Nanobody substitutions against an ACT domain from Intrasporangiaceae

The starting design was a 122-residue nanobody (VHH), modelled against a helix and a neighboring strand of an ACT domain-containing protein from Intrasporangiaceae. The structures and the direction of every binding change came from computation, and none was checked by experiment.

Target sequence: MATRAFVVPGAAEGATVLEVRSRDRVGLLYDLGRCLAAAGLSVRSAHIATYAGQTLDTFYLTEPRGGQLSPGRVAATVAAVIDCCDG

Starting nanobody: EVQLQASGGGFVQPGGSLRLSCAASGATSDDGIMGWFRQAPGKEREFVSAILDIGNPIHYYADSVKGRFTISRDNSKNTVYLQMNSLRAEDTATYYCAWADNRYSHSGFQYWGQGTQVTVSS

In silico complex, binder last:
């Protein structure tokens, strides 16, 4: 299954919620963390679920100064996350 | 080889707080991921929380502890802490500290501590 990433609108106050579904693999959580850090945003928290070799990870993302990500940053982050997961 | 020493467990009433500590020694790396898992009798071991500190720390939490537990790491990156607030009976378990380098995540933590018991009971 190819990696999917999408924003869940209105899911959190003051943060953009990004859901990432991917094949679980060695190093995935580390790679996702590095990818999000390189995008220059803050990860408030992340919630992890794994089932049948798949992951569903929910990231609570903010701009470095707080608040929702700008629309342009959202698009860039989604693209980067998919590339990071699929390699 | 990495060795992990977990401590800070105990008995606490519902709504109470505990702080767990895990010290890592041996062939660790600063960019390793450290975390906590727990296992109640008769249940599978489950993920609780993890921290990855690669410039900016990234804090991972299971949905069941969201908003109640906070993971942190000391300046040396050899010790992680789990602050557990608003504890509930369902949090009763043996809590295990775990460590992995950049090749072991989600289901592949490489080294495990002996565990520390947390019991939440009135």
């Amino acid at each position: 299954m190819a990696t999917r990433a999408f924003v869940v609108p209105g899911a959190a106050e003051g943060a953009t919620v990004l859901e990432v579904r991917s094949r679980d693999r060695v190093g995935l959580l580390y790679d996702l963390g590095r990818c999000l850090a390189a995008a220059g945003l803050s990860v408030r928290s992340a919630h992890i679920a794994t089932y049948a070799g798949q992951t569903l990870d929910t990231f609570y993302l903010t701009e470095p100064r707080g608040g929702q990500l700008s629309p342009g940053r959202v698009a860039a982050t989604v693209a980067a996350v998919i590339d990071c997961c699929d390699g | 080889e990495v060795q992990l020493q977990a401590s800070g467990g105990g008995f606490v009433q519902p709504g109470g707080s505990l702080r767990l500590s895990c010290a890592a020694s041996g062939a660790t790396s600063d960019d390793g991921i450290m975390g906590w898992f727990r296992q109640a009798p008769g249940k599978e071991r489950e993920f609780v929380s993890a921290i990855l500190d690669i410039g900016n720390p990234i804090h991972y939490y299971a949905d069941s502890v969201k908003g109640r537990f906070t993971i942190s790491r000391d300046n040396s990156k050899n010790t992680v802490y789990l602050q557990m607030n608003s504890l509930r009976a369902e949090d009763t378990a043996t809590y295990y500290c775990a460590w992995a380098d950049n090749r072991y995540s989600h289901s592949g933590f490489q080294y495990w501590g002996q565990g520390t018991q947390v019991t939440v009971s009135s």

Numbering runs sequentially along each chain, not by an antibody scheme, and residues belong to the binder unless marked as the target's. His59 and Tyr61 formed backbone hydrogen bonds with Ala46 in the target's strand, while Tyr60 lay against target Leu29, Ala46, Ile48 and Phe59. All three CDRs reached the target's helix, where Tyr30 was met by the binder's Asp31, Leu52 and Asn102. This design served as the first lead.

Step 1 combined I33T in CDR1, L52Y in CDR2 and N102M in CDR3. Ile33 had rested on target Leu29, and Leu52 and Asn102 on target Tyr30. Predicted affinity fell, and the variant could not be placed reliably. A polar threonine or bulky tyrosine may have suited this hydrophobic patch poorly, but the three effects could not be separated.

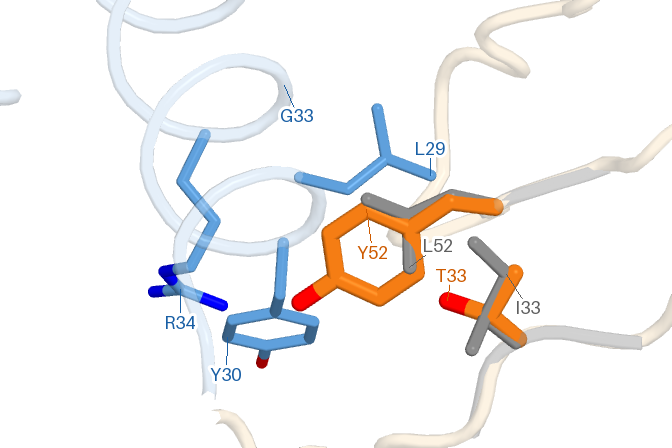
L52Y and I33T overlaid on the earlier pose near target Leu29, Tyr30, Gly33 and Arg34, with old side chains gray, new ones orange and target residues blue. Throughout, dashed lines are the polar contacts of just the one model drawn; the text counts only contacts that most of the models share.

Step 2 paired I33V with S105L in CDR3. Ile33 touched target Leu29, whereas Ser105 only grazed target Arg25 through Leu29. Predicted binding was reduced, with no dependable binding mode. Valine may have been too short, or leucine too large beside the target's loop.

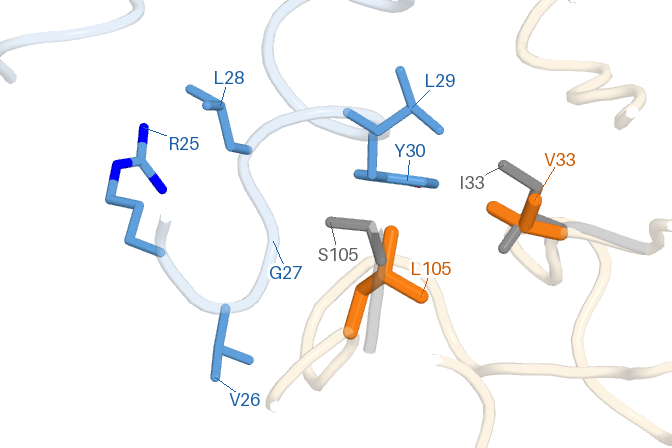
S105L and I33V overlaid on the earlier pose beside target Arg25 through Tyr30.

Step 3 made Y104L, replacing a CDR3 tyrosine that brushed target Val26 and Gly27. Predicted affinity rose, and the variant became the current lead. Leu104 lay against target Leu29 and Tyr30, and its backbone hydrogen-bonded with that of target Gly27 through Tyr30. Asp63 gained a backbone bond to target Ile48, while the binder's Asp31 let go of target Tyr30. The smaller side chain probably let CDR3 settle against the start of the helix.

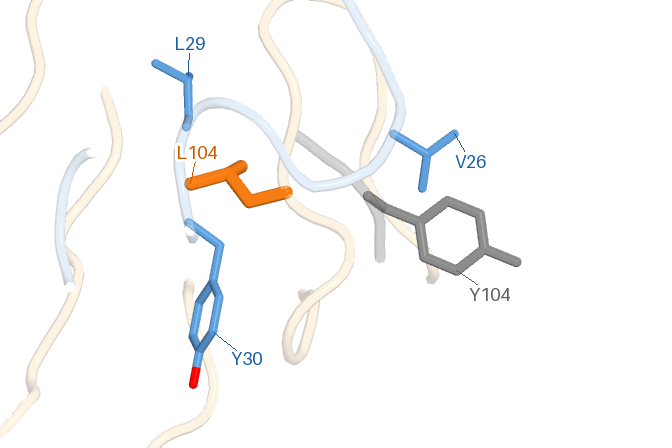
Y104L with target Val26, Leu29 and Tyr30.

Step 4 introduced I58Y in CDR2, where isoleucine sat against target Gly33 and Val43. Predicted affinity decreased sharply, and the pose was uncertain. Glycine leaves a shallow hollow on a helix, which may have suited isoleucine better than a long aromatic side chain.

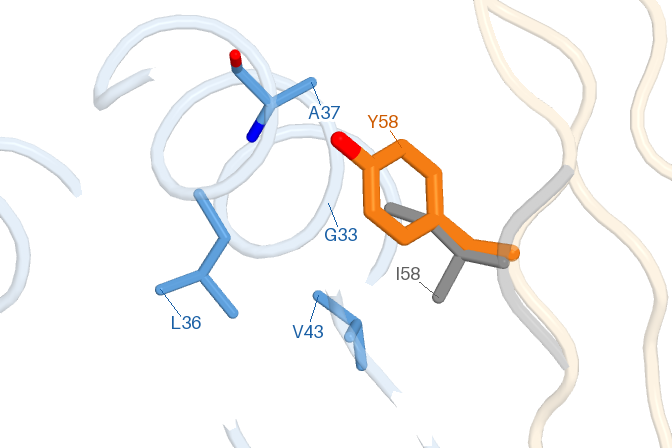
I58Y overlaid on the earlier pose near target Gly33, Leu36, Ala37 and Val43.

Step 5 brought together I33L, R103Y and L104I. In the current lead, Ile33 touched target Tyr30, Arg103 met target Val26 and Gly27, and Leu104 held the start of the helix. The variant underperformed badly in silico and had no trustworthy pose. Branching close to the backbone at 104 might have disturbed its hydrogen bonds, though either other substitution could have been responsible.

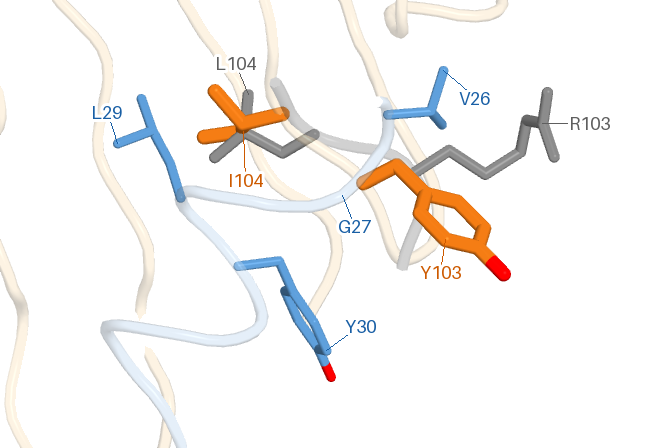
L104I and R103Y with target Val26, Gly27, Leu29 and Tyr30.

Step 6 made I33M, A100L and H106R. Ile33 touched target Tyr30, and Ala100 in CDR3 had no lasting contact. His106 hydrogen-bonded to target Asp24 and Asp57 and lay among target Leu28, Leu29, Ile48, Thr50 and Thr55. Predicted affinity increased greatly, and all three substitutions were carried forward.

Met33 now spanned target Leu29 and Tyr30, and Leu100 and Ser105 also pressed on that tyrosine. Arg106 gave up the histidine's contacts for a salt bridge with target Asp31, despite lying near the like charge of target Arg25. Arg103 lost its contacts. Fuller burial of the target's Tyr30 and the new charge pair plausibly contributed, but no substitution was tested alone.

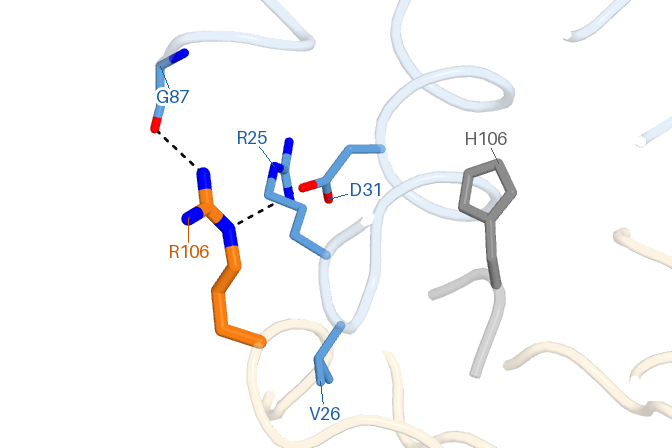
H106R, with the old binder overlaid on the new pose, near target Arg25, Val26, Asp31 and Gly87.

Step 7 tried I58Y in the new lead, where Ile58 still touched target Gly33 and Val43. It was computed to be strongly unfavorable, and no reliable pose emerged. The changes in CDR1 and CDR3 had apparently not made this site more tolerant of a ring.

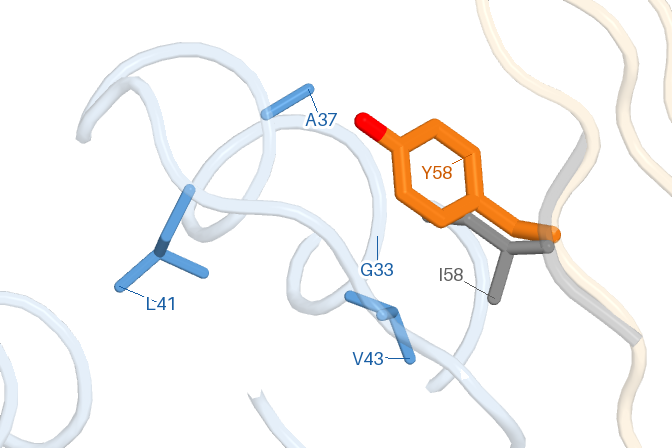
I58Y overlaid on the earlier pose beside target Gly33, Ala37, Leu41 and Val43.

Step 8 used I58L, exchanging the isoleucine on target Gly33 and Val43 for its isomer. Predicted affinity fell steeply. Leucine touched the same two residues, and Tyr60 regained a contact with target Phe59, so the contacts did not explain the loss. Isoleucine's branching may have mattered for fit or for the local backbone shape.

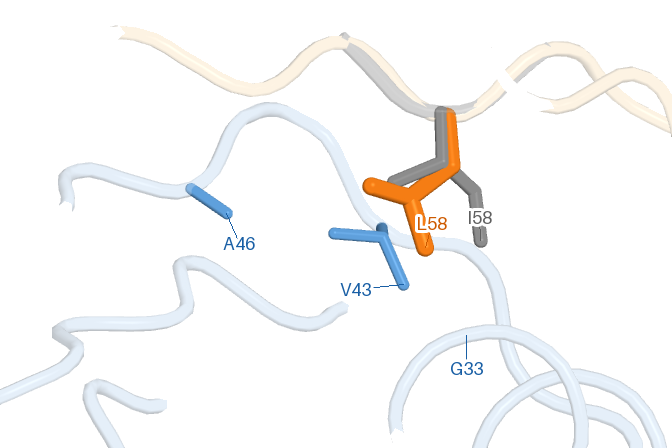
I58L with target Gly33, Val43 and Ala46.

In step 9, I58E put a carboxylate where isoleucine had covered target Gly33 and Val43. Predicted binding was greatly reduced, and the model found no convincing placement. Neither target residue could compensate a buried charge, which probably added to the cost of losing isoleucine's shape.

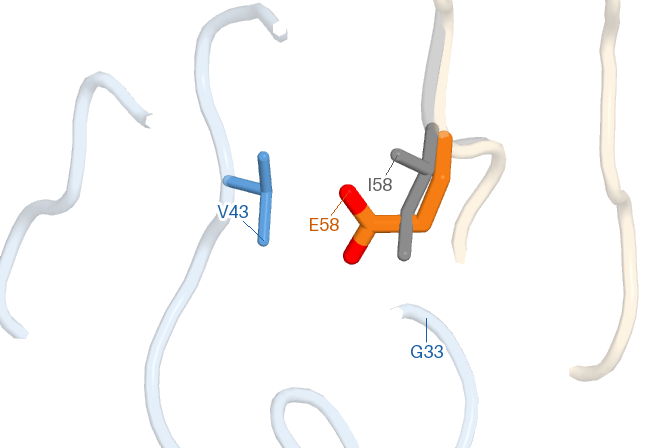
I58E overlaid on the earlier pose near target Gly33 and Val43.

Step 10 made N102P and S105P, at two CDR3 positions that both touched target Tyr30. The variant outperformed the current lead in silico and replaced it. Both prolines kept that contact, while the binder's Asp31 lost a backbone hydrogen bond to the same tyrosine. Proline stacks well on aromatic rings and restricts a loop's motion, either of which could explain the pair's effect.

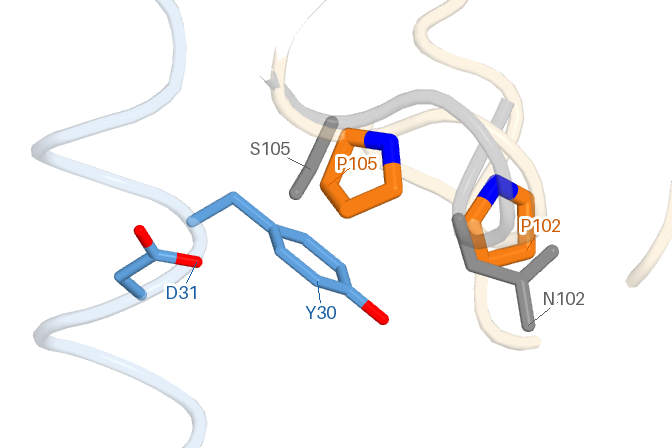
S105P and N102P with target Tyr30 and Asp31.

Step 11 applied I58Y to the proline-bearing lead, again replacing the isoleucine on target Gly33 and Val43. Predicted affinity dropped a long way. Tyr58 kept those contacts, reached target Leu36 and Ala37, and hydrogen-bonded to the backbone of target Ala37 and Leu41. However, Pro105 left target Tyr30. The ring may have shifted the binder, and its extra contacts brought no net benefit.

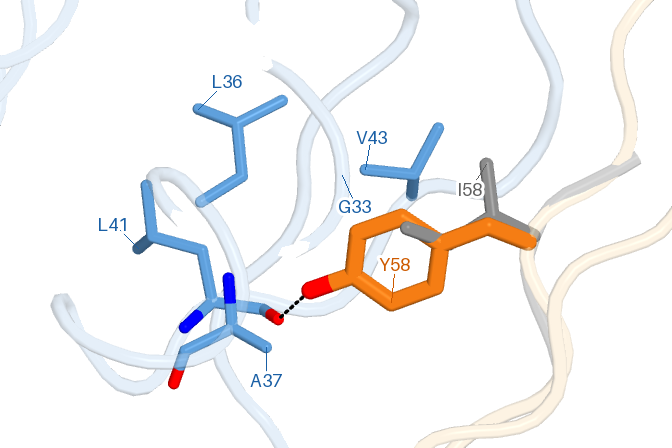
I58Y with target Gly33, Leu36, Ala37, Leu41 and Val43.

Step 12 tested S107A, at a CDR3 serine that skimmed target Val26. Predicted affinity decreased. Alanine only brushed target Val26 and Gly27, and Pro105 lost its contact with target Tyr30. Serine may have helped shape the loop more than it contributed directly to the interface.

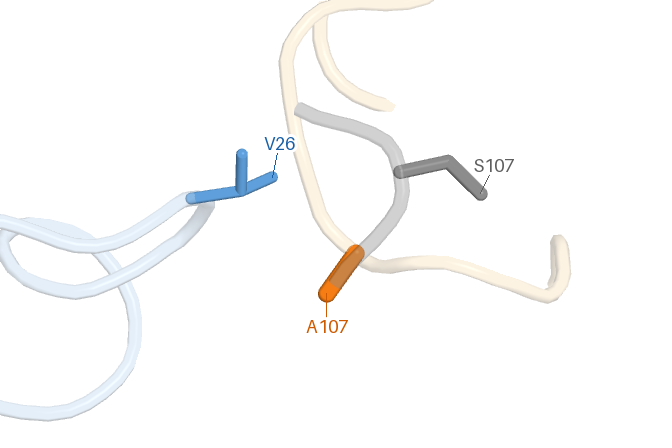
S107A beside target Val26.

Step 13 combined N56D, I58Y and R103S. Asn56 in CDR2 grazed target Ser42, Ile58 lay on target Gly33 and Val43, and Arg103 had no consistent partner. The set was computed to be highly unfavorable and gave no credible pose. Given its behavior alone, I58Y was the likeliest cause.

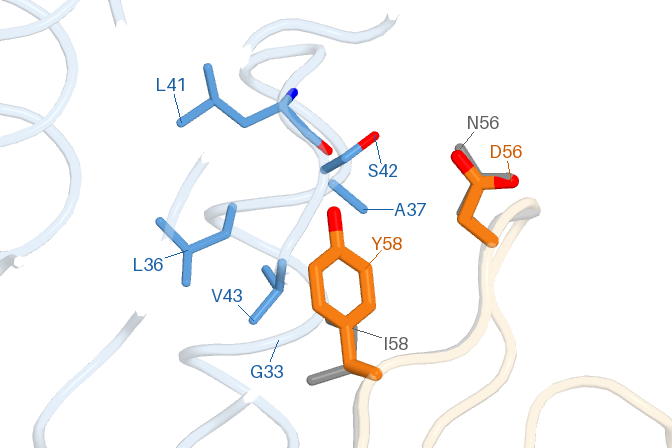
I58Y and N56D overlaid on the earlier pose near target Gly33, Ala37, Ser42 and Val43.

Step 14 made S107I, at the serine lightly touching target Val26. Predicted binding was much reduced. Isoleucine made no firmer contact there, and Pro105 left target Tyr30 as Arg106 moved onto it. As with alanine, losing the small polar side chain may have altered the loop, with bulk adding to the penalty.

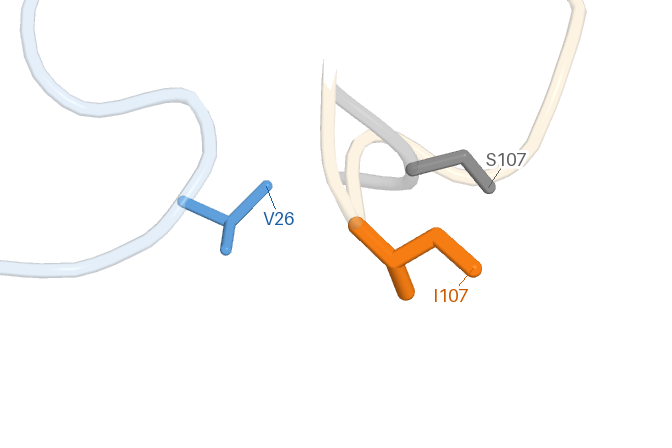
S107I beside target Val26.

Step 15 introduced M33F, L100M and S107W. Met33 touched target Leu29 and Tyr30, Leu100 touched target Tyr30, and Ser107 lay at the edge of target Val26. Predicted affinity fell heavily. Phe33 and Met100 retained their predecessors' partners, Trp107 only skimmed target Val26 and Gly27, and Pro105 again lost target Tyr30. This fitted a preference for serine at 107, although the other substitutions may have contributed.

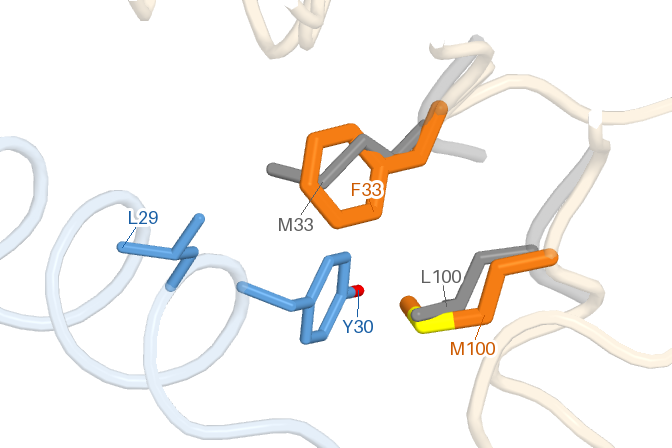
M33F and L100M with target Leu29 and Tyr30.

In step 16, L52S replaced a leucine resting on target Tyr30 and Gly33. The variant underperformed by a wide margin in silico, and its position on the target was unresolved. A short polar side chain probably left a gap where leucine had fitted the helix.

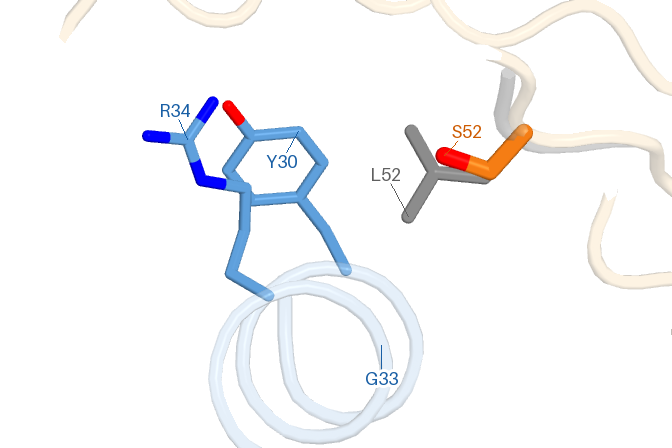
L52S overlaid on the earlier pose near target Tyr30, Gly33 and Arg34.

Step 17 paired D53W with N56D in CDR2. Asp53 had no stable target contact, and Asn56 just reached target Ser42. Predicted affinity decreased. Neither new side chain gained a partner, and Pro105 lost target Tyr30, although Arg106 picked it up and Tyr60 touched target Phe59. The contacts gave no clear cause, so the effect may have been indirect.

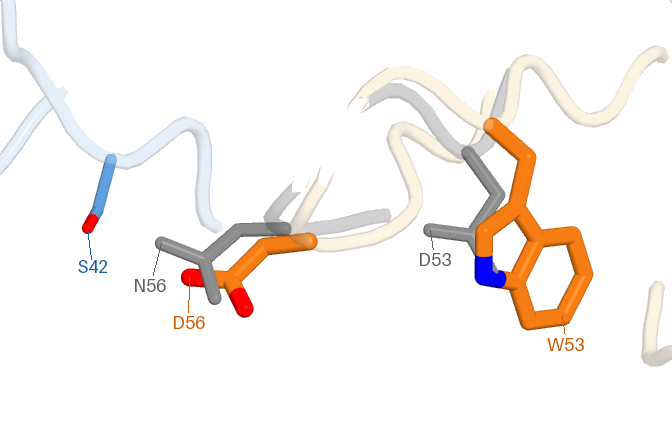
N56D and D53W with target Ser42.

Step 18 combined D53W and I58Y, replacing the unengaged aspartate and the isoleucine on target Gly33 and Val43. Predicted binding was strongly reduced. Trp53 stayed clear of the target, Tyr58 made the same contacts as in step 11, and Pro105 once more left target Tyr30. The tryptophan evidently did not offset the tyrosine's cost.

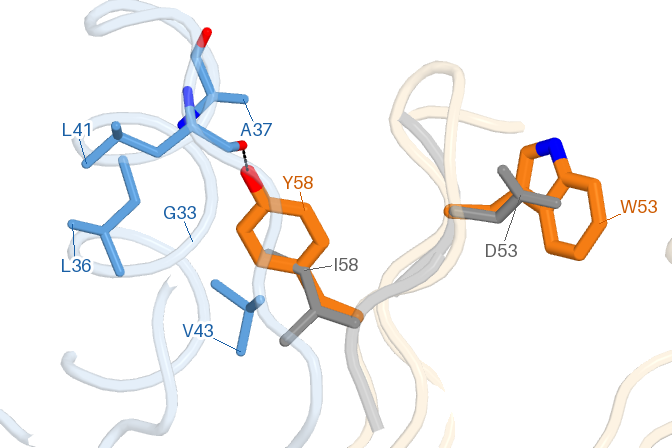
I58Y and D53W with target Gly33, Leu36, Ala37, Leu41 and Val43.

The best design was the lead from step 10, carrying I33M, A100L, N102P, Y104L, S105P and H106R. Its predicted affinity was far above that of the start, with moderate confidence in the modelled interface.

Final nanobody: EVQLQASGGGFVQPGGSLRLSCAASGATSDDGMMGWFRQAPGKEREFVSAILDIGNPIHYYADSVKGRFTISRDNSKNTVYLQMNSLRAEDTATYYCAWLDPRLPRSGFQYWGQGTQVTVSS

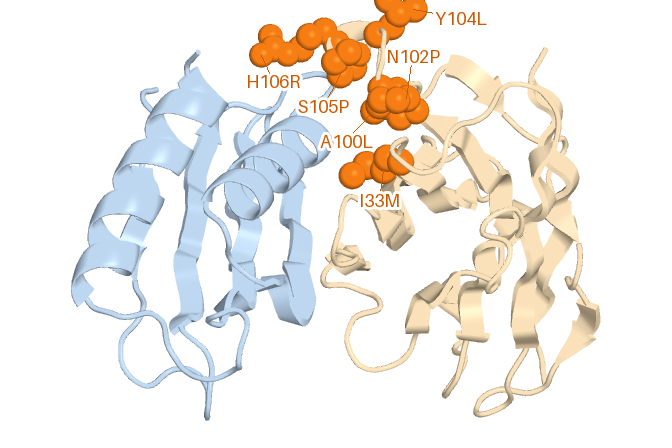
The whole final complex, with the target pale blue, the binder pale orange and side chains that differ from the start as orange spheres.

The predictions favored a binder that surrounded target Tyr30 with nonpolar side chains, here Met33, Leu52, Leu100, Pro102 and Pro105, and offered target Asp31 a positive partner, Arg106. Leucine was preferred to tyrosine at 104, although its early contacts were not evident in the final model. The other anchor was backbone pairing of His59, Tyr61 and Asp63 with target Ala46 and Ile48, supported by the aromatic Phe47 and Tyr60 over target Leu29 and Ile48.

Between helix and strand, target Gly33 and Val43 favored isoleucine at 58 over leucine, tyrosine or glutamate. The predictions also argued against shrinking Leu52 to serine, replacing Ser107 with a hydrophobic residue, and adding tryptophan where it found no target surface to cover.